Substitutions in an antibody Fv against shikimate kinase

The target was shikimate kinase from Pseudomonadota.

Target sequence: MVTKHNIILIGAMGVGKSTVGKRLAKKLVVEFYDSDQVIVEKTGVDIATIFEYEGEQGFRKREEKTIKELCELENIVLATGGGVILSKNTRGLLSKSGTVFYLKASIETLLNRAKSENSRPLLKTSNKRKTISKLLEKRTPLYESVAHHTINTDRHTVNWSADQILKVIQNSNS

Starting Fv, numbered sequentially along each chain: VH: QVQLVQSGAEVKKPGASVKVSCKASGYTFTDYRINWVRQAPGQGLEWMGEIFPKSGETYYDEKFQGRVTMTRDTSISTAYMELSRLRSDDTAVYYCAREGRGKRRGLAYWGQGTTVTVSS VL: DIQMTQSPSFLSASVGDRVTITCRASQSIRKRLAWYQQKPEKAPKRLIYKASSLDSGVPSRFSGSGSGTEFTLTISSLQPEDFATYYCQQSYDLKDTFGQGTKLEIK

A model of the two together, with the target as the first chain:
Amino acid sequence: MVTKHNIILIGAMGVGKSTVGKRLAKKLVVEFYDSDQVIVEKTGVDIATIFEYEGEQGFRKREEKTIKELCELENIVLATGGGVILSKNTRGLLSKSGTVFYLKASIETLLNRAKSENSRPLLKTSNKRKTISKLLEKRTPLYESVAHHTINTDRHTVNWSADQILKVIQNSNS
Amino acid sequence: QVQLVQSGAEVKKPGASVKVSCKASGYTFTDYRINWVRQAPGQGLEWMGEIFPKSGETYYDEKFQGRVTMTRDTSISTAYMELSRLRSDDTAVYYCAREGRGKRRGLAYWGQGTTVTVSS
Amino acid sequence: DIQMTQSPSFLSASVGDRVTITCRASQSIRKRLAWYQQKPEKAPKRLIYKASSLDSGVPSRFSGSGSGTEFTLTISSLQPEDFATYYCQQSYDLKDTFGQGTKLEIK
Repeated sequence: MVTKHNIILIGAMGVGKSTVGKRLAKKLVVEFYDSDQVIVEKTGVDIATIFEYEGEQGFRKREEKTIKELCELENIVLATGGGVILSKNTRGLLSKSGTVFYLKASIETLLNRAKSENSRPLLKTSNKRKTISKLLEKRTPLYESVAHHTINTDRHTVNWSADQILKVIQNSNS
Repeated sequence: QVQLVQSGAEVKKPGASVKVSCKASGYTFTDYRINWVRQAPGQGLEWMGEIFPKSGETYYDEKFQGRVTMTRDTSISTAYMELSRLRSDDTAVYYCAREGRGKRRGLAYWGQGTTVTVSS
Repeated sequence: DIQMTQSPSFLSASVGDRVTITCRASQSIRKRLAWYQQKPEKAPKRLIYKASSLDSGVPSRFSGSGSGTEFTLTISSLQPEDFATYYCQQSYDLKDTFGQGTKLEIK
């Protein structure tokens, strides 16, 4: 029973955690959850609205509760929000509850993927790049410290990334 | 085969510190948390804390916060537990133990234990 | 903190007896419970994880059941090598806690 524990995906917003997670869950024939989507479903409003009315502190409280509940499940693939690793308690829950994969992408890849999401934001590339660079500088050490494994997604398909995770899981023994 | 080998017995005076080592083999050291559990003579098992060797991040029982420090050296696959300001009621056998596969399956592999005696 | 309470603290039984040890959690831990056997001067050995999953190499006379707050370890036909102290442990929370132990003695 090699897959009798959770597979948890962490990484920056836009790296494809949900897309890779859904593909992986299909390949493993297990349930898929996205913690941000679970929060949206429970509250009936999007994440931005939660931030507007409850602030970041309110959102992080909801996020921690949702992660705790999802981590009680077994045999799931869990995609998480980009900031989930900011809480020490949440890092502990994720790492203790399953095998954590950091889906890594370069700034160039993240910028490129943002352009291709059926939106045409005419944004100054330097401002968006600076924002993403600053977030990655702060968060990358935390992603790396929580993750059992890192998968570099640069120049690779969703299916390739899911297959790499499968290889790691299949090569893991007791 | 998974194996955890601990350092030898120690005798300490009150107020001193002790550092117990736990050398791991037979698995990828950075993939699994190491827990520390102690047992005073004639008493039950008492969880002290844990460390994730990849990051060095620790979680301690509140009872030991401020006196315990858990560390590791990934180059030699070794975890350490240091307990300071020792008292006579810290006399116990100290175990390291590795979490089970699947992460929430308790403690699958145990070291042989290290006896620490604190006496005046 | 989640408190784990075992009963009985001491149990006297004969070879061949069926014995049951109970562990209660102060709040629901779902099935995140393990059972350990410890013989004198030895490290604990995990017998059961996830409340009912038997560890490799553990004899089939051992079984576990329960969910939520109440759990049992059963030995269906006691053998001489089963005289030991038994501990439950919750692995639900970040802080793992053990029950106080149950010493099983020969009658």

Nothing here was measured; every structure and every effect on binding was predicted.

1. In the VH K54Y variant, predicted recognition of the target was far poorer than in the parent, here the starting Fv. The CDR-H2 lysine had only grazed target E144, A147 and H148, yet with tyrosine the Fv could not be placed reliably. Such light contacts did not explain so large a loss, and the lysine stayed.

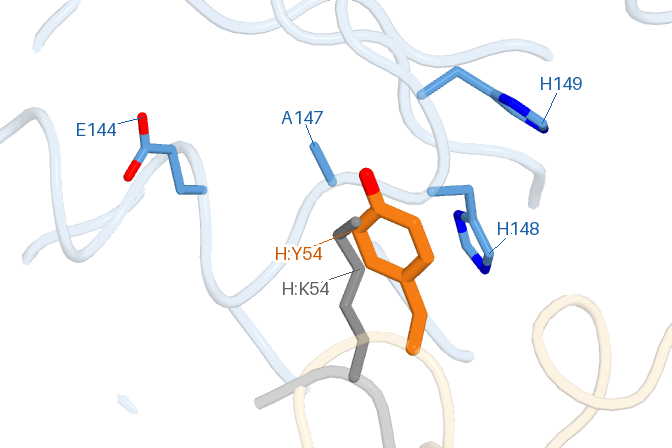
VH K54Y, with the old side chain in gray, the new one in orange, and target E144, A147, H148 and H149 in blue. The close-ups each come from a single predicted structure, whose polar contacts are dashed; the description keeps to bonds found in a majority of the models.

2. The model suggested that VL R32S left affinity lower than before. In CDR-L1, arginine had hydrogen-bonded to the backbone of target C71, E72 and L73. Serine, probably too short to reach, made no lasting contact, and VH R104 also lost its hold on target S97. The parent was kept.

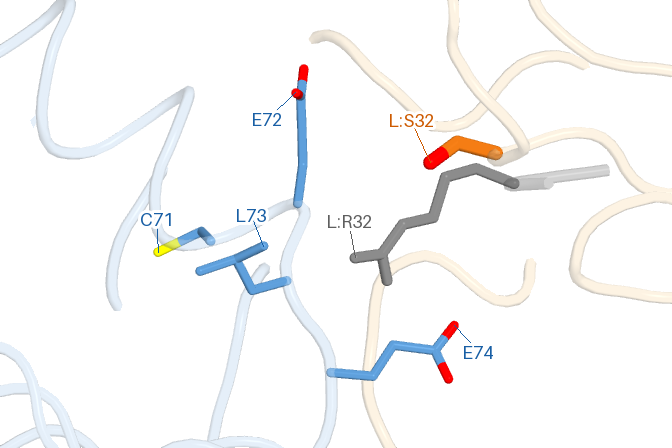
VL R32S beside target C71, E72, L73 and E74.

3. The VH E57Y variant was expected to bind far less tightly than the parent and was dropped. The CDR-H2 glutamate had rested against target K88 and formed a salt bridge with target R91, whereas tyrosine gave no dependable model of the complex. This basic patch probably needed a negative partner, which a neutral ring could not supply.

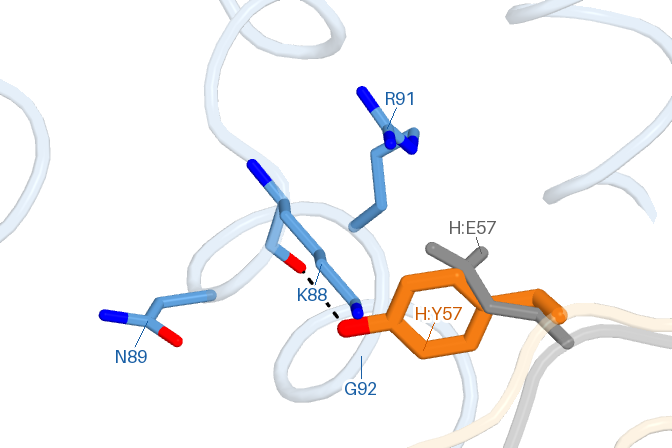
VH E57Y with target K88, N89, R91 and G92.

4. In the VL L94P variant, computed recognition was far poorer than in the parent, so leucine remained. From CDR-L3 it had lain against target N89, G92 and L93, while its backbone hydrogen-bonded to target K96. The variant had no well-defined binding mode. Proline lacks an amide hydrogen and restricts the backbone, so it may have disturbed both loop shape and packing.

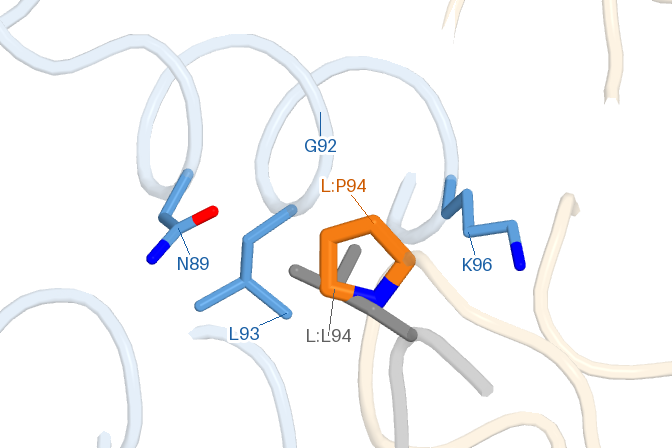
VL L94P with target N89, G92, L93 and K96.

5. The model suggested that VH D31I+S55Q left affinity much lower than before, and neither substitution was kept. VH D31 in CDR-H1 had brushed target H148 and H149, and VH S55 in CDR-H2 had sat against target S145. The new complex was too uncertain to interpret, so the loss could not be assigned to either change.

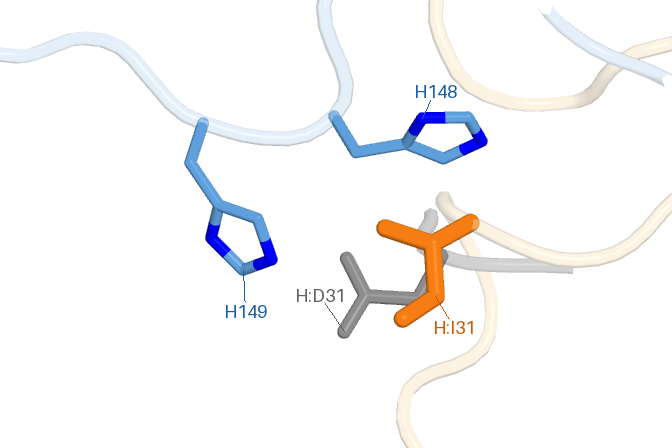
VH D31I near target H148 and H149.

6. The VL D93R variant was expected to bind about as well as the parent. This CDR-L3 position kept its backbone hydrogen bond to target K96, and arginine added a salt bridge with target E72, while VH E57 lost its packing against target K88. The new charge pair brought no net benefit and was not carried forward.

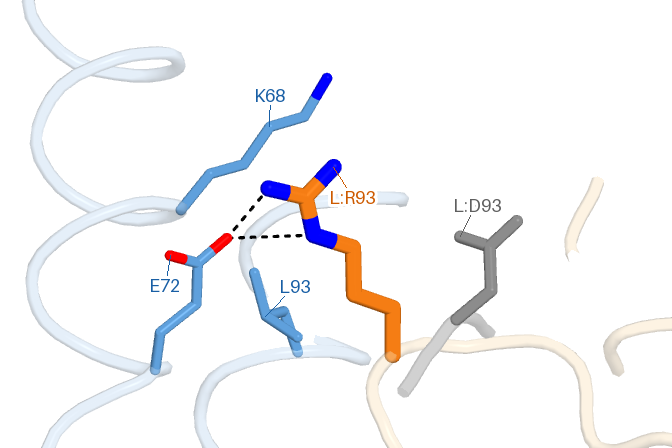
VL D93R with target K68, E72 and L93.

7. In the VH R105Y variant, predicted recognition was improved over the parent. The CDR-H3 arginine had hydrogen-bonded to the backbone of target K4; tyrosine bonded to target E74 instead, a carboxylate well suited to its hydroxyl. Target E72 changed partners, gaining salt bridges with VH R104 and VL R32 and losing its bonds to VL R30 and VL Y92. VH K103 traded packing against target S97 for a hydrogen bond to target H148. The gain may have come partly from this wider rearrangement. The variant became the parent.

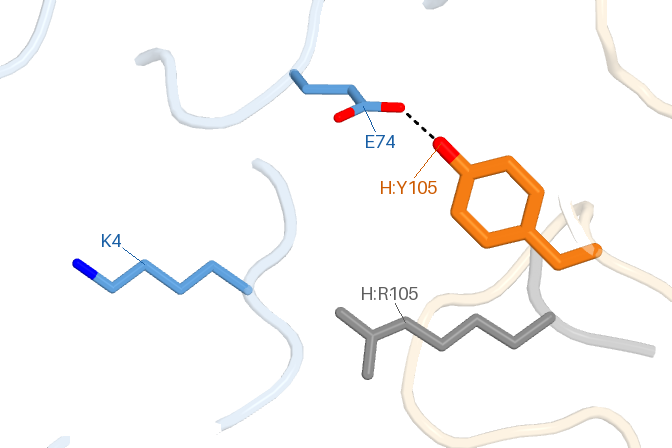
VH R105Y with target K4 and E74.

8. The model suggested that VL R32F left affinity higher than before, and it was carried forward. Arginine had bonded to the backbone of target C71 and paired with target E72; phenylalanine lay against that glutamate instead. VL R30 and VL Y92 regained their bonds to target E72 as VH R104 lost its own. Target K96 gained a backbone hydrogen bond with VH R104 but lost bonds to VH E50 and VL L94. Taken with the earlier serine, this implied that the position needed enough bulk to reach the target, but not a charge.

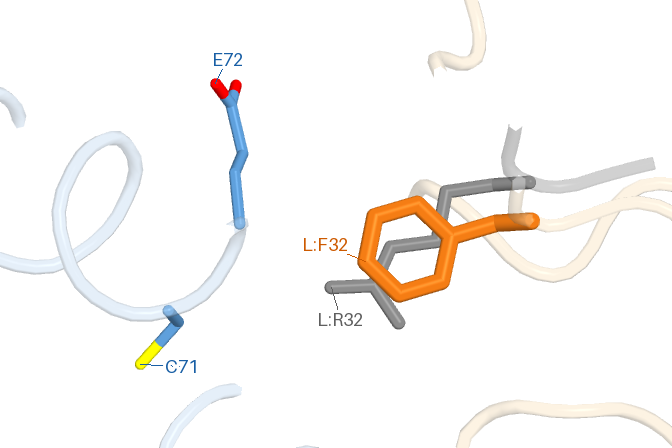
VL R32F beside target C71 and E72.

9. The VH D31Q+R98Y variant was expected to bind less tightly than the parent and was set aside. In CDR-H1, glutamine turned a glancing contact with target H148 into packing and a hydrogen bond to its backbone. In CDR-H3, arginine had skimmed target S174, and tyrosine found no stable partner. Among other shifts, VH F52 lost contact with target S95 and VH R104 lost its backbone bond to target K96. These losses may have outweighed the gains, although neither substitution was tested alone.

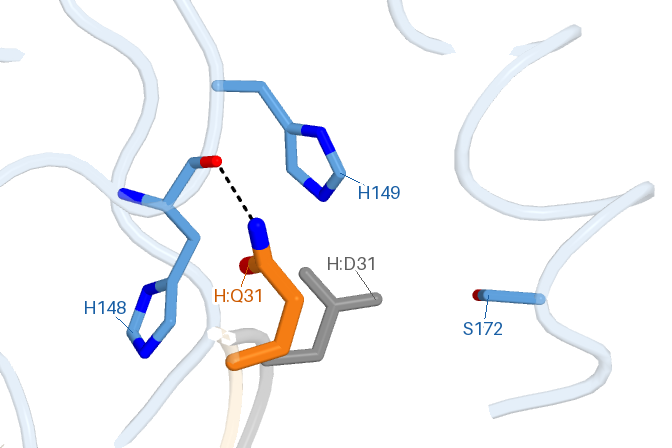
VH D31Q with target H148, H149 and S172.

10. In the VH T58E+K103T variant, modelled recognition was poorer than in the parent, which was retained. VH position 58 in CDR-H2 kept its backbone hydrogen bond to target K88. In CDR-H3, threonine sat against target S97, whereas lysine had met target G98. VL D93 gained a salt bridge with target K68, but the backbone bond between VH R104 and target K96 was again lost. That loss may have mattered, though the effects of the two substitutions could not be separated.

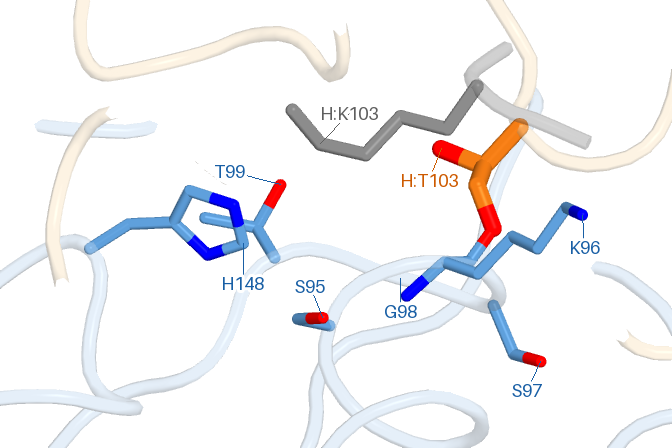
VH K103T with target S95 through T99 and H148.

11. The model suggested that VH R33H+R104F left affinity higher than before, and the pair entered the parent. In CDR-H1, histidine preserved the hydrogen bond to target S95 and the packing against target K96, but gave up a bond to the backbone of target G92. In CDR-H3, arginine had hydrogen-bonded to target C71, K96 and S97; phenylalanine instead nestled against target K68, C71, E72 and L93. The Fv shifted, bringing VH D31, Y32 and E50 against target H148, K4 and K96 respectively, while some packing elsewhere was lost. The ring plausibly suited the nonpolar surface formed by leucine, cysteine and the stems of the charged side chains, but the credit belonged to the pair.

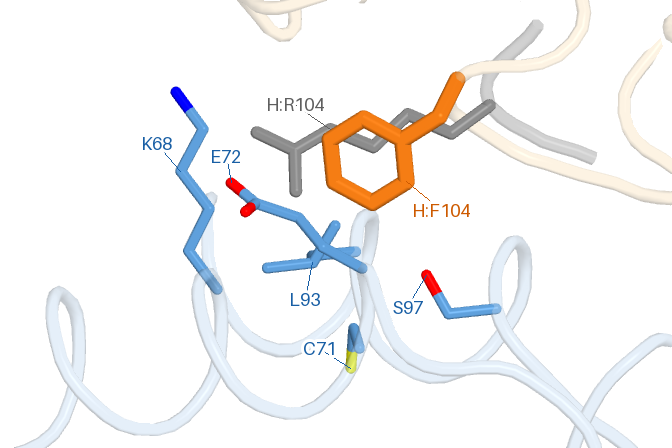
VH R104F with target K68, C71, E72, L93 and S97, the old binder overlaid on the new pose.

12. The VL R30S variant was expected to bind about as well as the parent and was not adopted. Serine gave up the CDR-L1 salt bridge with target E72 and made no steady contact of its own. Target K68 meanwhile swapped a salt bridge with VL D93 for a hydrogen bond with VL Y92. The arginine's charge pair therefore seemed dispensable, as salt bridges often are when water competes for them.

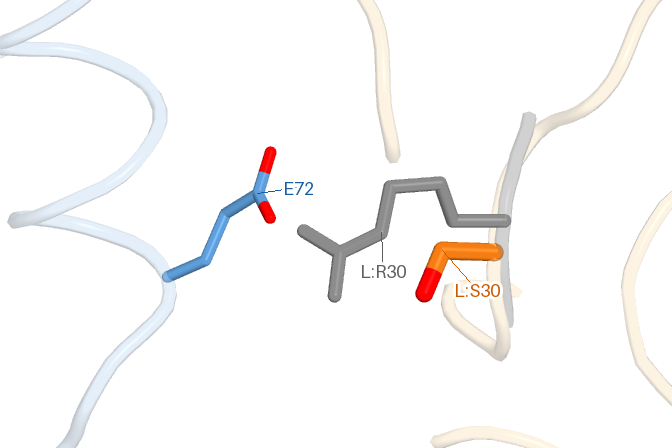
VL R30S near target E72.

13. In the VH F104D variant, predicted recognition was far poorer than in the parent. Aspartate lost all of the ring's packing against target K68, C71, E72 and L93 and formed nothing stable in its place. A short, charged side chain probably could not cover this patch and may have been repelled by target E72. Phenylalanine stayed.

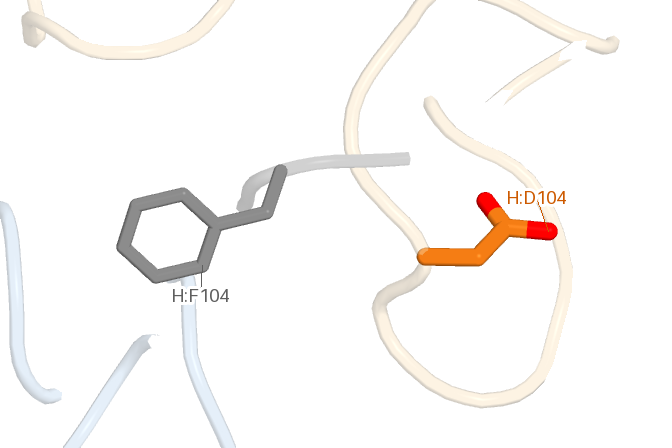
VH F104D, with the old binder overlaid on the new pose and no target residue near enough to draw.

14. The model suggested that VH T58V left affinity about where it was, and threonine was kept. Valine made the same backbone hydrogen bond to target K88 as threonine and glutamate had, consistent with a contact that depended little on the side chain. VL R30 gained packing against target E72 without evident benefit.

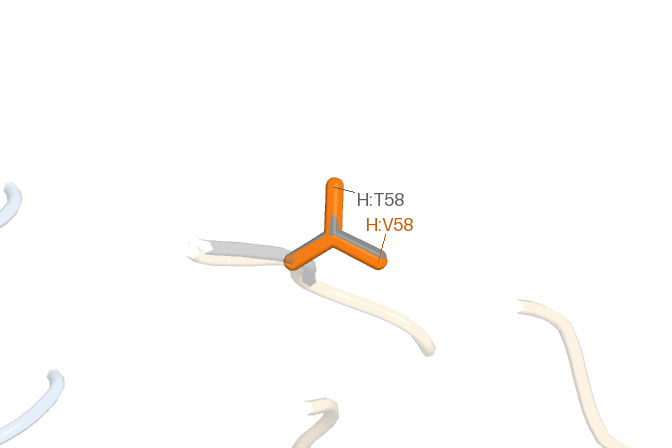
VH T58V, with no target residue near enough to draw.

15. The VL K50Y variant was expected to bind less tightly than the parent and was discarded. The CDR-L2 lysine had formed a salt bridge with target E74, which tyrosine replaced with a hydrogen bond and packing. VH K103 also lost contact with target L93, and VH Y105 with target H5. Here a complementary charge appeared to be worth more than a ring.

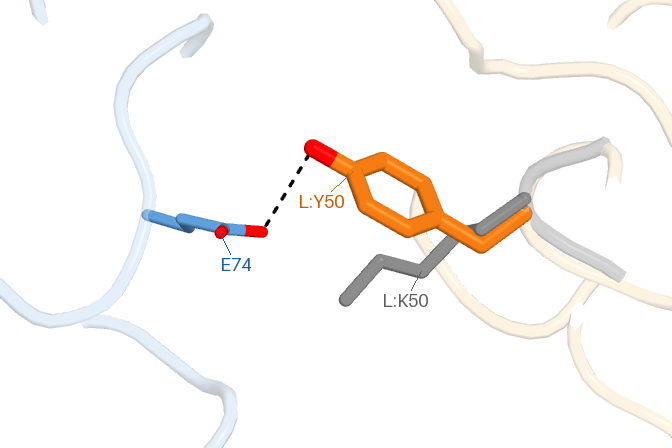
VL K50Y with target E74, the old binder overlaid on the new pose.

16. In the VH Y105T variant, computed recognition was poorer than in the parent, so tyrosine remained. It had leaned on target H5 and hydrogen-bonded to target E74, and threonine did neither. VH Y32 came away from target K4, and VH K103 moved from target L93 and K96 toward target C71 and L73. A hydroxyl alone was apparently not enough without the ring's reach and surface.

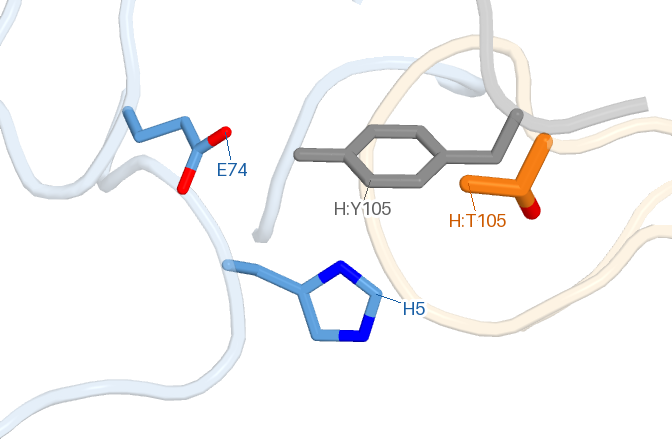
VH Y105T with target H5 and E74.

17. The model suggested that VH F52T+VL Y92N left affinity much lower than before, and the parent stood. The CDR-H2 phenylalanine had covered target S95, V146 and H148, whereas threonine only grazed target S95. In CDR-L3, asparagine kept tyrosine's backbone hydrogen bond to target K68 but not its packing. VH D31 also lost its backbone bond to target H148. Lost aromatic surface was a likely cause, though each ring's share was unknown.

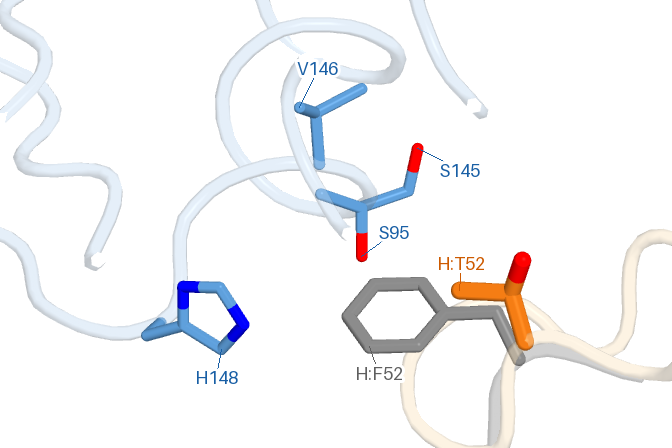
VH F52T with target S95, S145, V146 and H148.

The best design was variant 11, which carried VH R33H+R104F+R105Y and VL R32F. It was predicted to bind far better than the starting Fv, through a confidently modelled interface.

Final Fv: VH: QVQLVQSGAEVKKPGASVKVSCKASGYTFTDYHINWVRQAPGQGLEWMGEIFPKSGETYYDEKFQGRVTMTRDTSISTAYMELSRLRSDDTAVYYCAREGRGKFYGLAYWGQGTTVTVSS VL: DIQMTQSPSFLSASVGDRVTITCRASQSIRKFLAWYQQKPEKAPKRLIYKASSLDSGVPSRFSGSGSGTEFTLTISSLQPEDFATYYCQQSYDLKDTFGQGTKLEIK

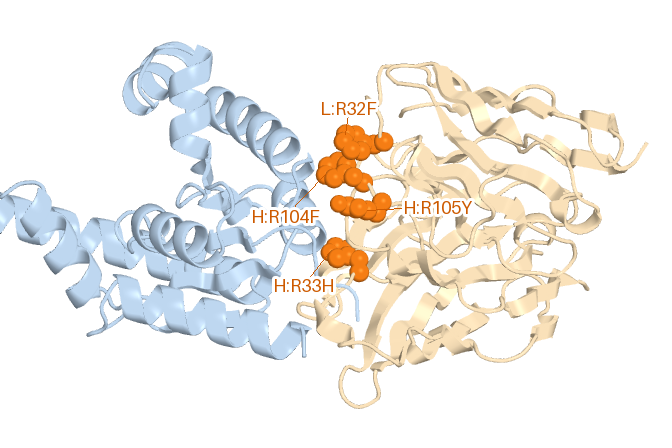
The whole final complex, with the target in pale blue, the binder in pale orange and the side chains that differ from the start as orange spheres.

Against this target, the predictions favored aromatic side chains at three positions that began as arginine: phenylalanine at VH 104 against target K68, C71, E72 and L93, phenylalanine at VL 32 against target E72, and tyrosine at VH 105 reaching target H5 and E74. Histidine at VH 33, tested only alongside VH F104, maintained contact with target S95 and K96, and the acidic VH E50 and E99 paired with that lysine. The predictions also favored keeping glutamate at VH 57 for target R91, lysine at VL 50 for target E74, leucine at VL 94 against target N89 and K96, and lysine at VH 54, which in the final model bonded to the backbone of target E144 and A147. The rings of VH F52 and VL Y92 were favored at least as a pair.

VL 30, VL 93 and VH 58 each tolerated a substitution without predicted gain. The changes to avoid were small residues in place of the contacting rings, especially aspartate at VH 104, along with proline at VL 94 and tyrosine in place of the charges at VH 54, VH 57 or VL 50.